A minibinder against a putative gamma-glutamylcyclotransferase

The starting design was a 76-residue minibinder that lay with its second helix against a mostly helical surface of its target, a putative gamma-glutamylcyclotransferase from Actinomycetes. Every statement about binding here, like every structure, comes from computation and was not measured.

Target sequence: MDRLSERRQPLFVYGTLLFPQILRALLGRVPDSAPAAAPGWRAAPLAAHPYPALVPASGTASGRLLSELTEAECRVIDTYEGDGYDVRRLSLVGGEEGWGFVADGPVDAAPGDWDPDAFAAEHLDAYVEACTALRARLLPSPPA

Starting binder sequence: SNLTVAEFKRKYDQMRHLPFQDMLKFFAAIKEIEKLEREGGENAEEKIQRNKNIATDVLKRGEELDREAEAAAAQQ

Folding the sequences together gives this model.
């Protein structure tokens, strides 16, 4: 059963999927997006991983909403996120709702906010190659 | 045990069930080998072999996962 589908959109992204380079590698395109923010959440650094987790907090997690993802694109993203996350409906600034990947259990969250510049400097190139390979495995033809 | 980068990539292309985190581990190892082959450096041959061992271990896991998935499908 897919956690993400055309019926569970738009997708709120706050971590590695903020990068157009990752989206292009995974999907063959960069979906339209808009700025968004989720009150009551934080994109927390994880002690043992380069990617963040969305955890409850008193502040507001900044991100973007991705819209008009196809069913095939949803399957690719679902596979990309792996088994450690679930999808939840989130209340956003301005009264909108979005769907976001939230850790499926306790995580070893570090203080502060996840640092996208540090991720890009150290991990982005390997992520792009791995995402390109994942797309080729799951989507043998790019969307028209 | 001493495959080239191209041979590693060809074997990788046959894997169907590697989780994304293992795919990352593989490509990080491959990129380090490519860098070391291009630039050299202190202990480059030892570091290359270490990264080849990492890539080999990922491929063994991928083969195991593919065998498990094939066995499960045969029971369906």
């Amino acid at each position: 059963m897919d956690r993400l589908s055309e019926r569970r959109q738009p997708l709120f992204v706050y971590g590695t999927l903020l990068f157009p380079q990752i989206l292009r590698a995974l999907l063959g395109r960069v979906p339209d997006s808009a700025p968004a923010a989720a009150p009551g959440w934080r994109a927390a650094p994880l002690a043992a991983h380069p990617y963040p987790a969305l955890v409850p907090a008193s502040g507001t997690a900044s991100g973007r909403l991705l819209s008009e993802l196809t069913e095939a694109e949803c399957r690719v993203i679902d596979t990309y996120e792996g088994d450690g996350y679930d999808v939840r409906r989130l209340s956003l600034v301005g009264g909108e709702e979005g769907w976001g990947f939230v850790a499926d259990g306790p995580v070893d969250a570090a203080p502060g906010d996840w640092d996208p510049d540090a991720f890009a400097a150290e991990h982005l190139d390997a992520y792009v190659e791995a995402c390109t390979a994942l797309r080729a495995r799951l989507l043998p033809s790019p969307p028209a | 045990s001493n495959l080239t980068v191209a041979e590693f990539k060809r074997k990788y292309d046959q894997m169907r069930h590697l989780p994304f985190q293992d795919m990352l581990k593989f490509f990080a190892a491959i990129k380090e080998i490519e860098k070391l082959e291009r630039e050299g450096g202190e202990n480059a041959e030892e570091k290359i072999q270490r990264n080849k061992n990492i890539a080999t271990d990922v491929l063994k896991r991928g083969e195991e996962l593919d065998r498990e998935a094939e066995a499960a499908a045969a029971q369906q």

On the binder's second helix, F20 nestled among target residues Y80, Y127, A130, C131 and L134. Binder M23 rested on target A133 and L134, L24 on target A126, Y127 and A130, and F27 on target E129, A130 and A133. Binder K31 lay along target D125, A126 and E129, forming a salt bridge with the glutamate. From the binder's first helix, Y12 met target A133, and in the connecting loop L18 made a backbone hydrogen bond to target R137.

There was reason to expect that the binder mutation F20Y made binding much weaker. The design could not be placed reliably on the target. Tyrosine adds a hydroxyl to the ring, and the largely nonpolar pocket that held the phenylalanine may have had neither room nor a partner for it.

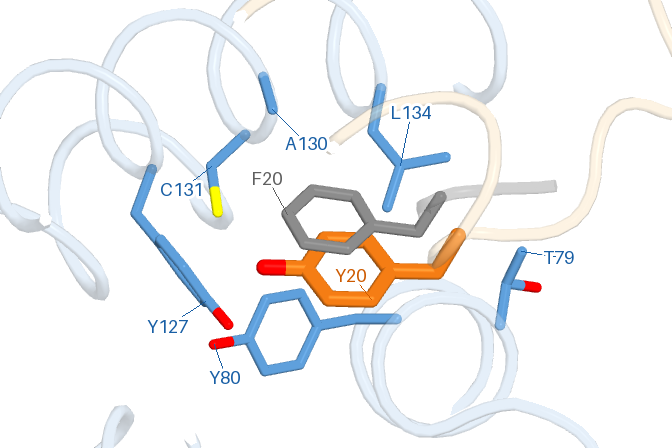
F20Y, with the old side chain in gray, the new one in orange, and target T79, Y80, Y127, A130, C131 and L134 in blue. Here and below, any dashes link polar atoms that lie close in one sampled model; the text goes by what most predictions agree on, which may be fewer bonds.

The predicted verdict on F20M was that binding worsened. Its binding arrangement was uncertain, but flexible methionine, though hydrophobic, would plausibly be a poor substitute for a flat ring beside target Y80 and Y127.

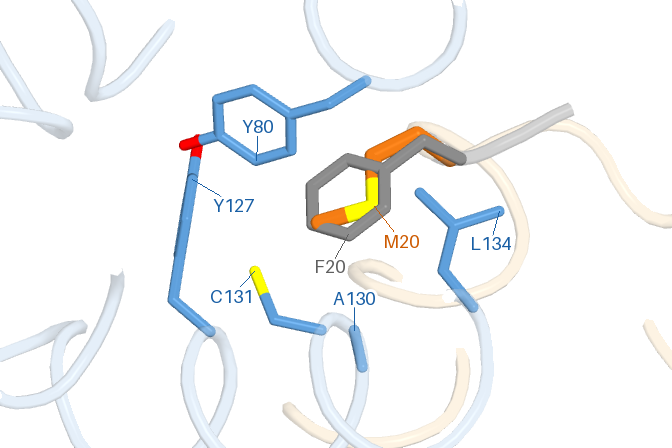
F20M with target Y80, Y127, A130, C131 and L134.

The modelled grip of the L18I variant neither tightened nor loosened appreciably. This loop residue kept its hydrogen bond to target R137, as suits a bond made through the backbone. The mutation was not carried forward.

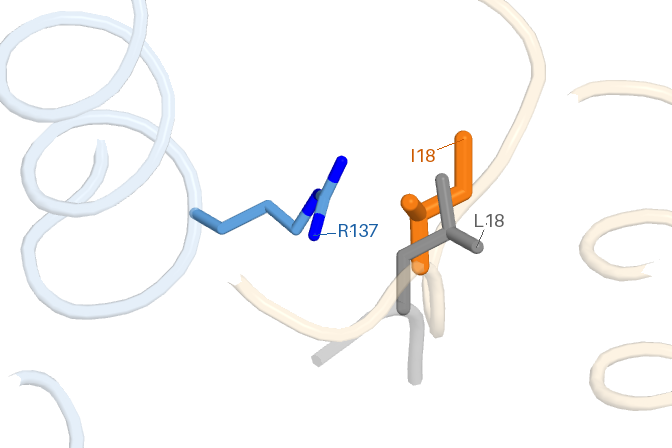
L18I with target R137.

With F20I in place, predicted binding fell sharply. No dependable placement emerged. Isoleucine is shorter than phenylalanine and branches next to the backbone, so it probably could not fill the same pocket.

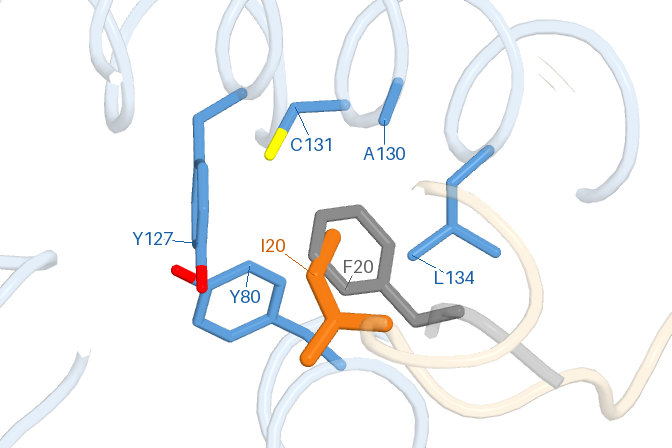
F20I with target Y80, Y127, A130, C131 and L134.

T4S was expected to leave binding about as strong as before. Neither threonine nor serine made lasting contact with the target from this loop near the binder's amino terminus, and the starting sequence remained the working design.

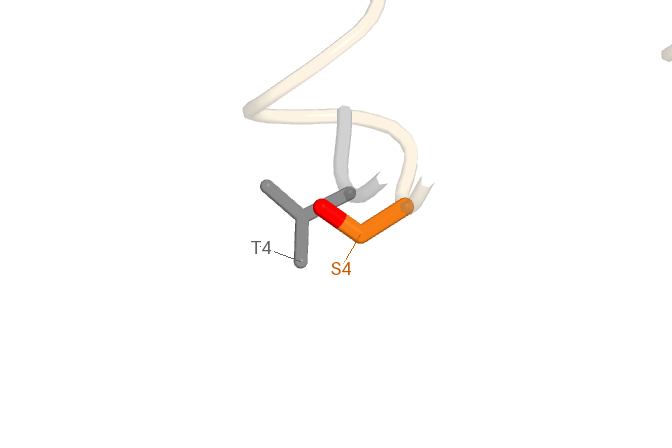
T4S, with no target residue close enough to be drawn.

For F20L, the computed verdict was weaker binding. The model did not settle how this design sat. Leucine suits a helix and is nonpolar, which suggests that the position needed the size and shape of the ring as well.

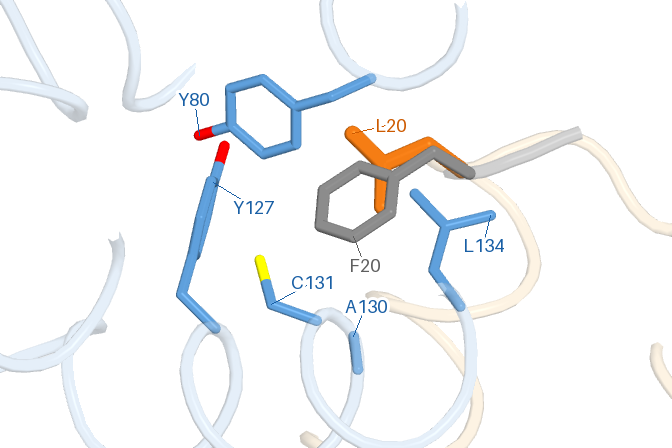
F20L with target Y80, Y127, A130, C131 and L134.

The predicted grip of the K9R variant tightened greatly. Lysine at this position in the first helix had made no steady contact, whereas arginine formed a salt bridge with target E129. Its longer reach and broad guanidinium group probably let it engage a carboxylate that lysine could not hold. The K9R variant became the working design.

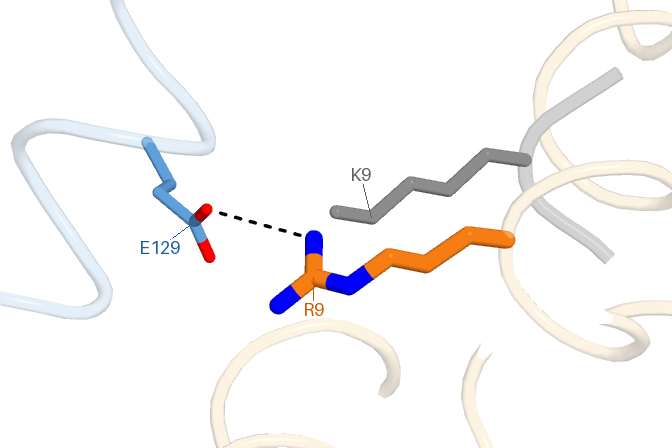
K9R with target E129.

With M23F added to that design, predicted binding fell steeply. The phenylalanine kept methionine's contacts with target A133 and L134 and also reached A130 and R137. The wider contact does not explain the loss, although a rigid ring may have fitted awkwardly where methionine could bend.

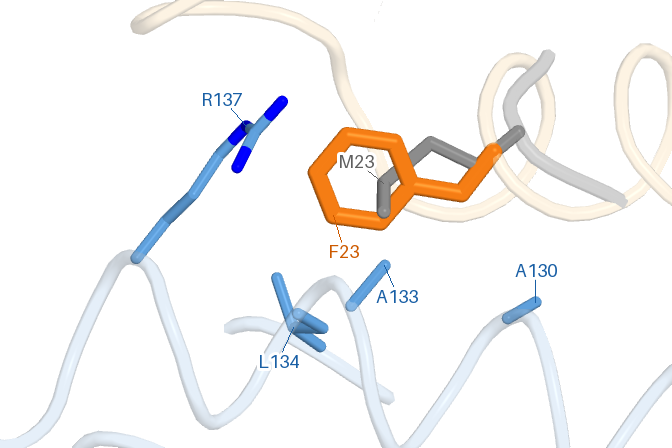
M23F with target A130, A133, L134 and R137.

There was reason to expect that A28K made binding neither much stronger nor much weaker. The alanine, on the second helix, had only grazed target A126, while lysine lay against it and hydrogen-bonded to target H123. The cost of restraining and desolvating a lysine may have offset these gains, and alanine was retained.

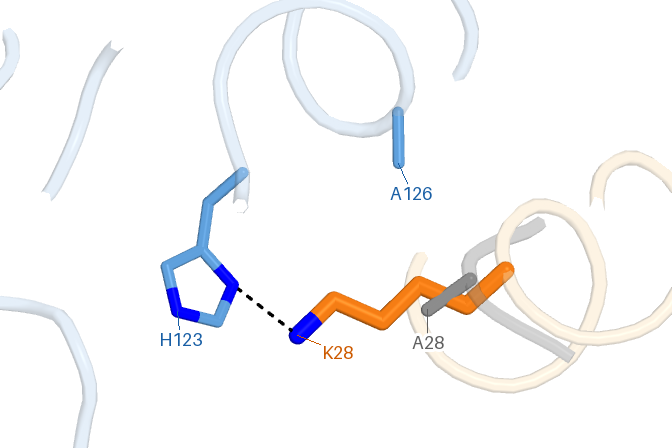
A28K with target H123 and A126.

The computed verdict on H17I was far weaker binding. The histidine, in the binder's connecting loop, had just brushed target R137, and isoleucine made no lasting contact. So small a change hardly accounts for the result; one possibility is that the branched side chain disturbed the neighboring L18 backbone.

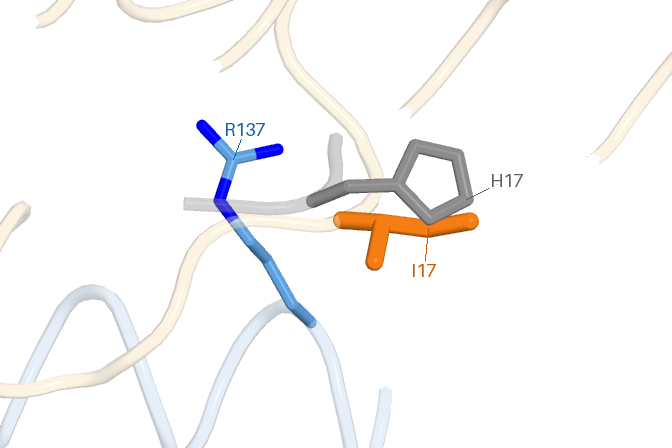
H17I with target R137.

When F20L was made alongside R9, the modelled grip loosened greatly. Leucine still touched target Y80 but lost Y127, A130, C131 and L134. It apparently could not span the pocket as the ring had.

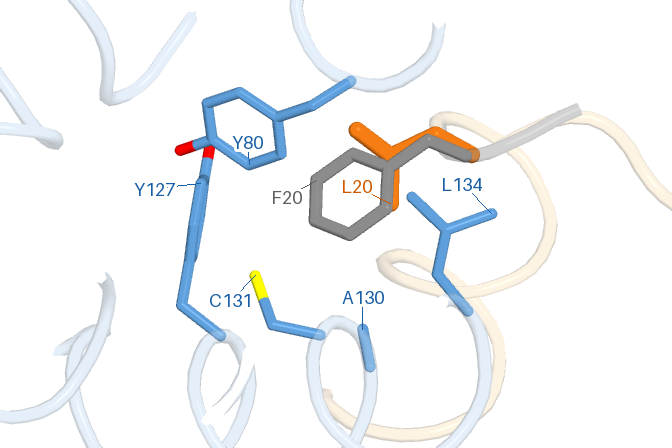
F20L with target Y80, Y127, A130, C131 and L134.

With F27Y in place, predicted binding fell. The ring still lay on target E129, A130 and A133, but binder Y12 lost its contact with target A133. The added hydroxyl may have upset the packing where the binder's first and second helices met the target together.

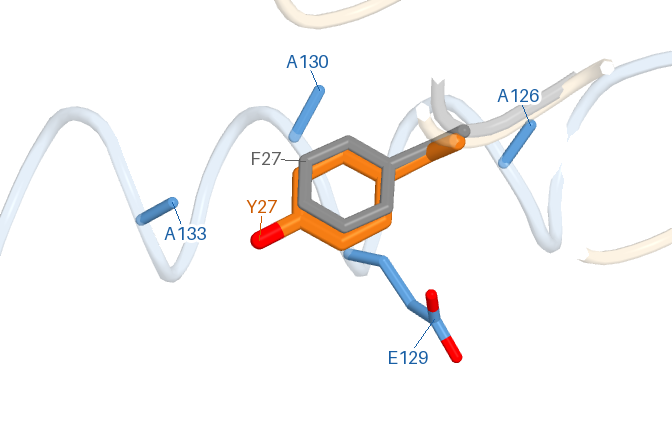
F27Y with target A126, E129, A130 and A133.

F20T was expected to weaken binding severely. No trustworthy arrangement of the complex was obtained. Small, polar threonine would presumably leave most of the phenylalanine's hydrophobic pocket empty.

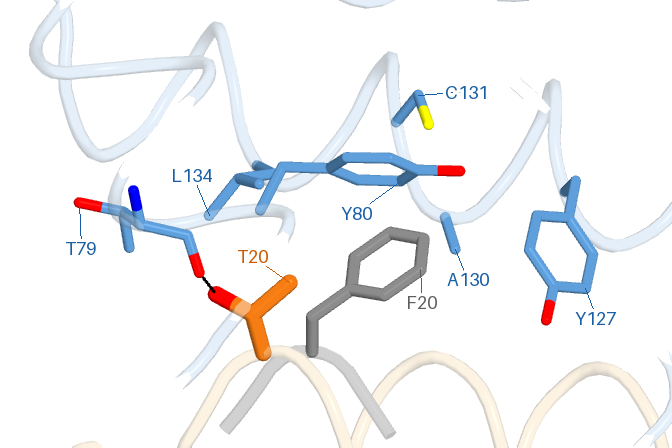
F20T with target T79, Y80, Y127, A130, C131 and L134.

For F20Y, this time in the presence of R9, the predicted verdict was much poorer binding. The binder's placement was again uncertain, suggesting that the arginine could not compensate for a hydroxyl in this pocket.

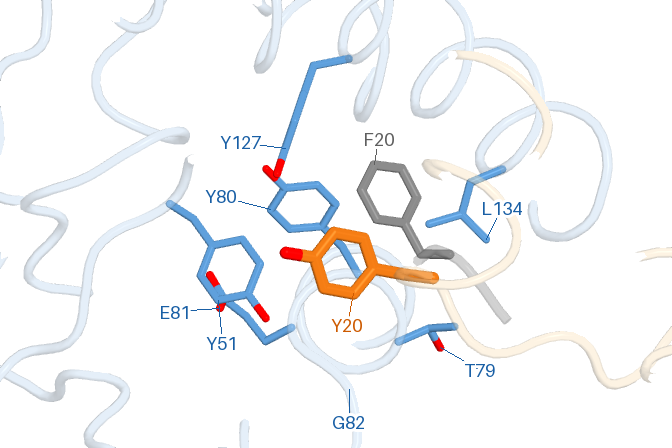
F20Y with target Y51, T79, Y80, E81, G82, Y127 and L134.

The computed grip of the F20I variant, also built with R9, loosened markedly. Isoleucine kept target Y80 and L134 but gave up Y127, A130 and C131, consistent with an underfilled pocket. Binder F27 gained a contact with target A126, evidently too little to make up the difference.

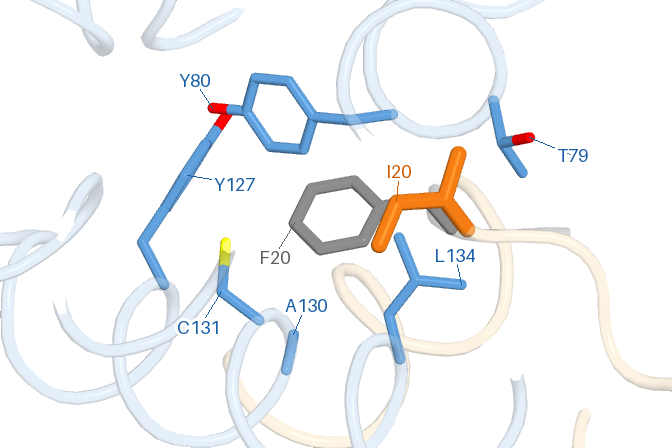
F20I with target T79, Y80, Y127, A130, C131 and L134.

With K31Y in place, predicted binding dropped sharply. Tyrosine still touched target A126 and E129, but the salt bridge and the contact with target D125 were gone. The binder also shifted, parting its Y12 from target A133 and its F20 from target Y127. A positive charge at this acidic patch probably helped keep the whole interface aligned.

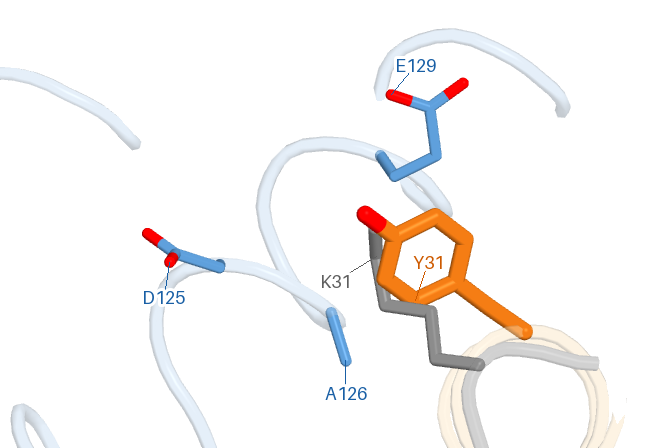
K31Y with target D125, A126 and E129.

There was reason to expect that L24V made binding stronger. Leucine had covered target A126, Y127 and A130, and valine kept only Y127, but binder Q21 gained a hydrogen bond to that tyrosine. The smaller side chain may have made room for the glutamine to approach. V24 joined R9 in the working design.

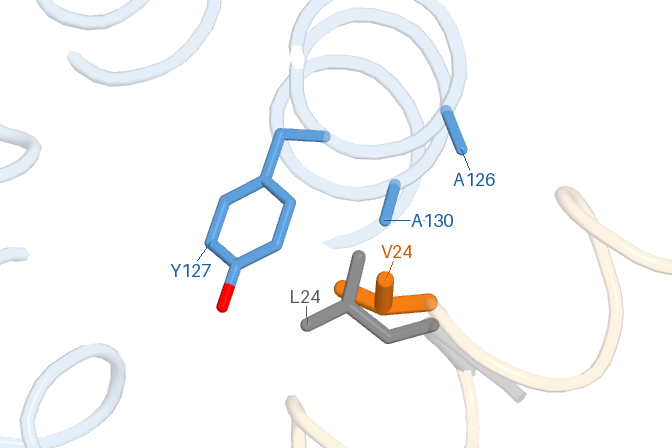
L24V with target A126, Y127 and A130.

The predicted verdict on Q21I in that design was that binding worsened. Isoleucine, like glutamine, rested against Y51 in a target loop, but it could not hydrogen-bond to target Y127. This supported the inference that the bond had contributed to the benefit of L24V, and glutamine stayed.

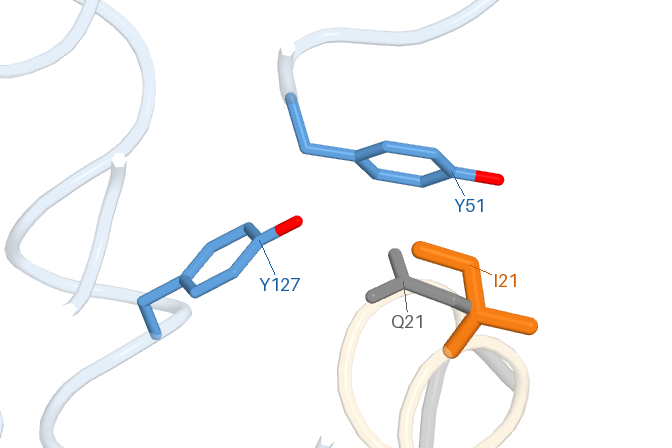
Q21I with target Y51 and Y127.

The modelled grip of the K31R variant tightened. Lysine had formed a salt bridge with target E129 alone. Arginine no longer packed against that glutamate, but it formed salt bridges with both D125 and E129 while still lying on target D125 and A126. Its forked, charged head probably suited the spacing of these acids, a helical turn apart, and the mutation was kept.

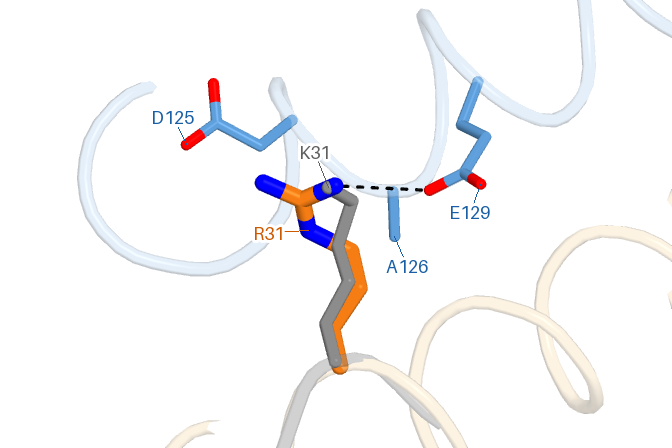
K31R with target D125, A126 and E129.

The best design overall carried K9R, L24V and K31R and was predicted to bind far better than the start. Its interface was modelled with confidence, and in it binder V24 touched target A130 as well as Y127.

Final binder sequence: SNLTVAEFRRKYDQMRHLPFQDMVKFFAAIREIEKLEREGGENAEEKIQRNKNIATDVLKRGEELDREAEAAAAQQ

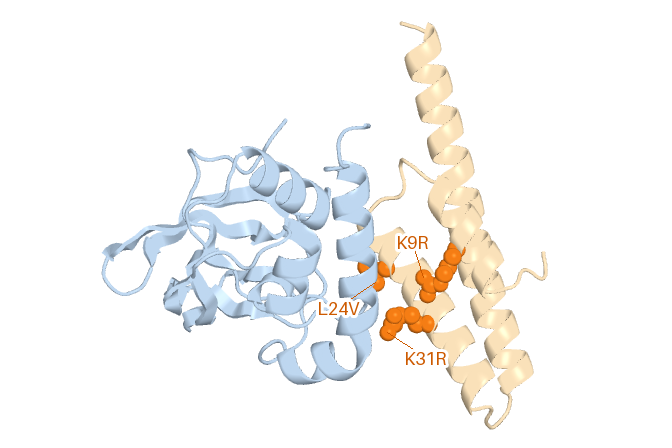
The whole final complex, with the target in pale blue, the binder in pale orange, and the side chains that differ from the start as orange spheres.

Against this target, the predictions favored a closely fitted hydrophobic center with positive charge at its edge. Binder position 20 called for phenylalanine in the pocket formed by target Y80, Y127, A130, C131 and L134, where tyrosine, methionine, leucine, isoleucine and threonine all fared worse. Around it, the preferred binder residues were flexible methionine at 23, phenylalanine at 27, and compact valine at 24 together with a glutamine at 21 that could hydrogen-bond to target Y127. Arginine was favored over lysine at 9, to reach target E129, and at 31, to bridge target D125 and E129. The best design also kept binder Y12 on target A133 and the loop's backbone bond to target R137.

The predictions argued against an aromatic ring at binder positions 23 or 31, a hydroxyl on the rings at 20 or 27, and isoleucine in place of H17 or Q21. They were indifferent to the mutations tried at 4, 18 and 28. Added contacts alone did not raise predicted binding, which appeared to depend on how well each side chain matched the shape and charge of the surface opposite.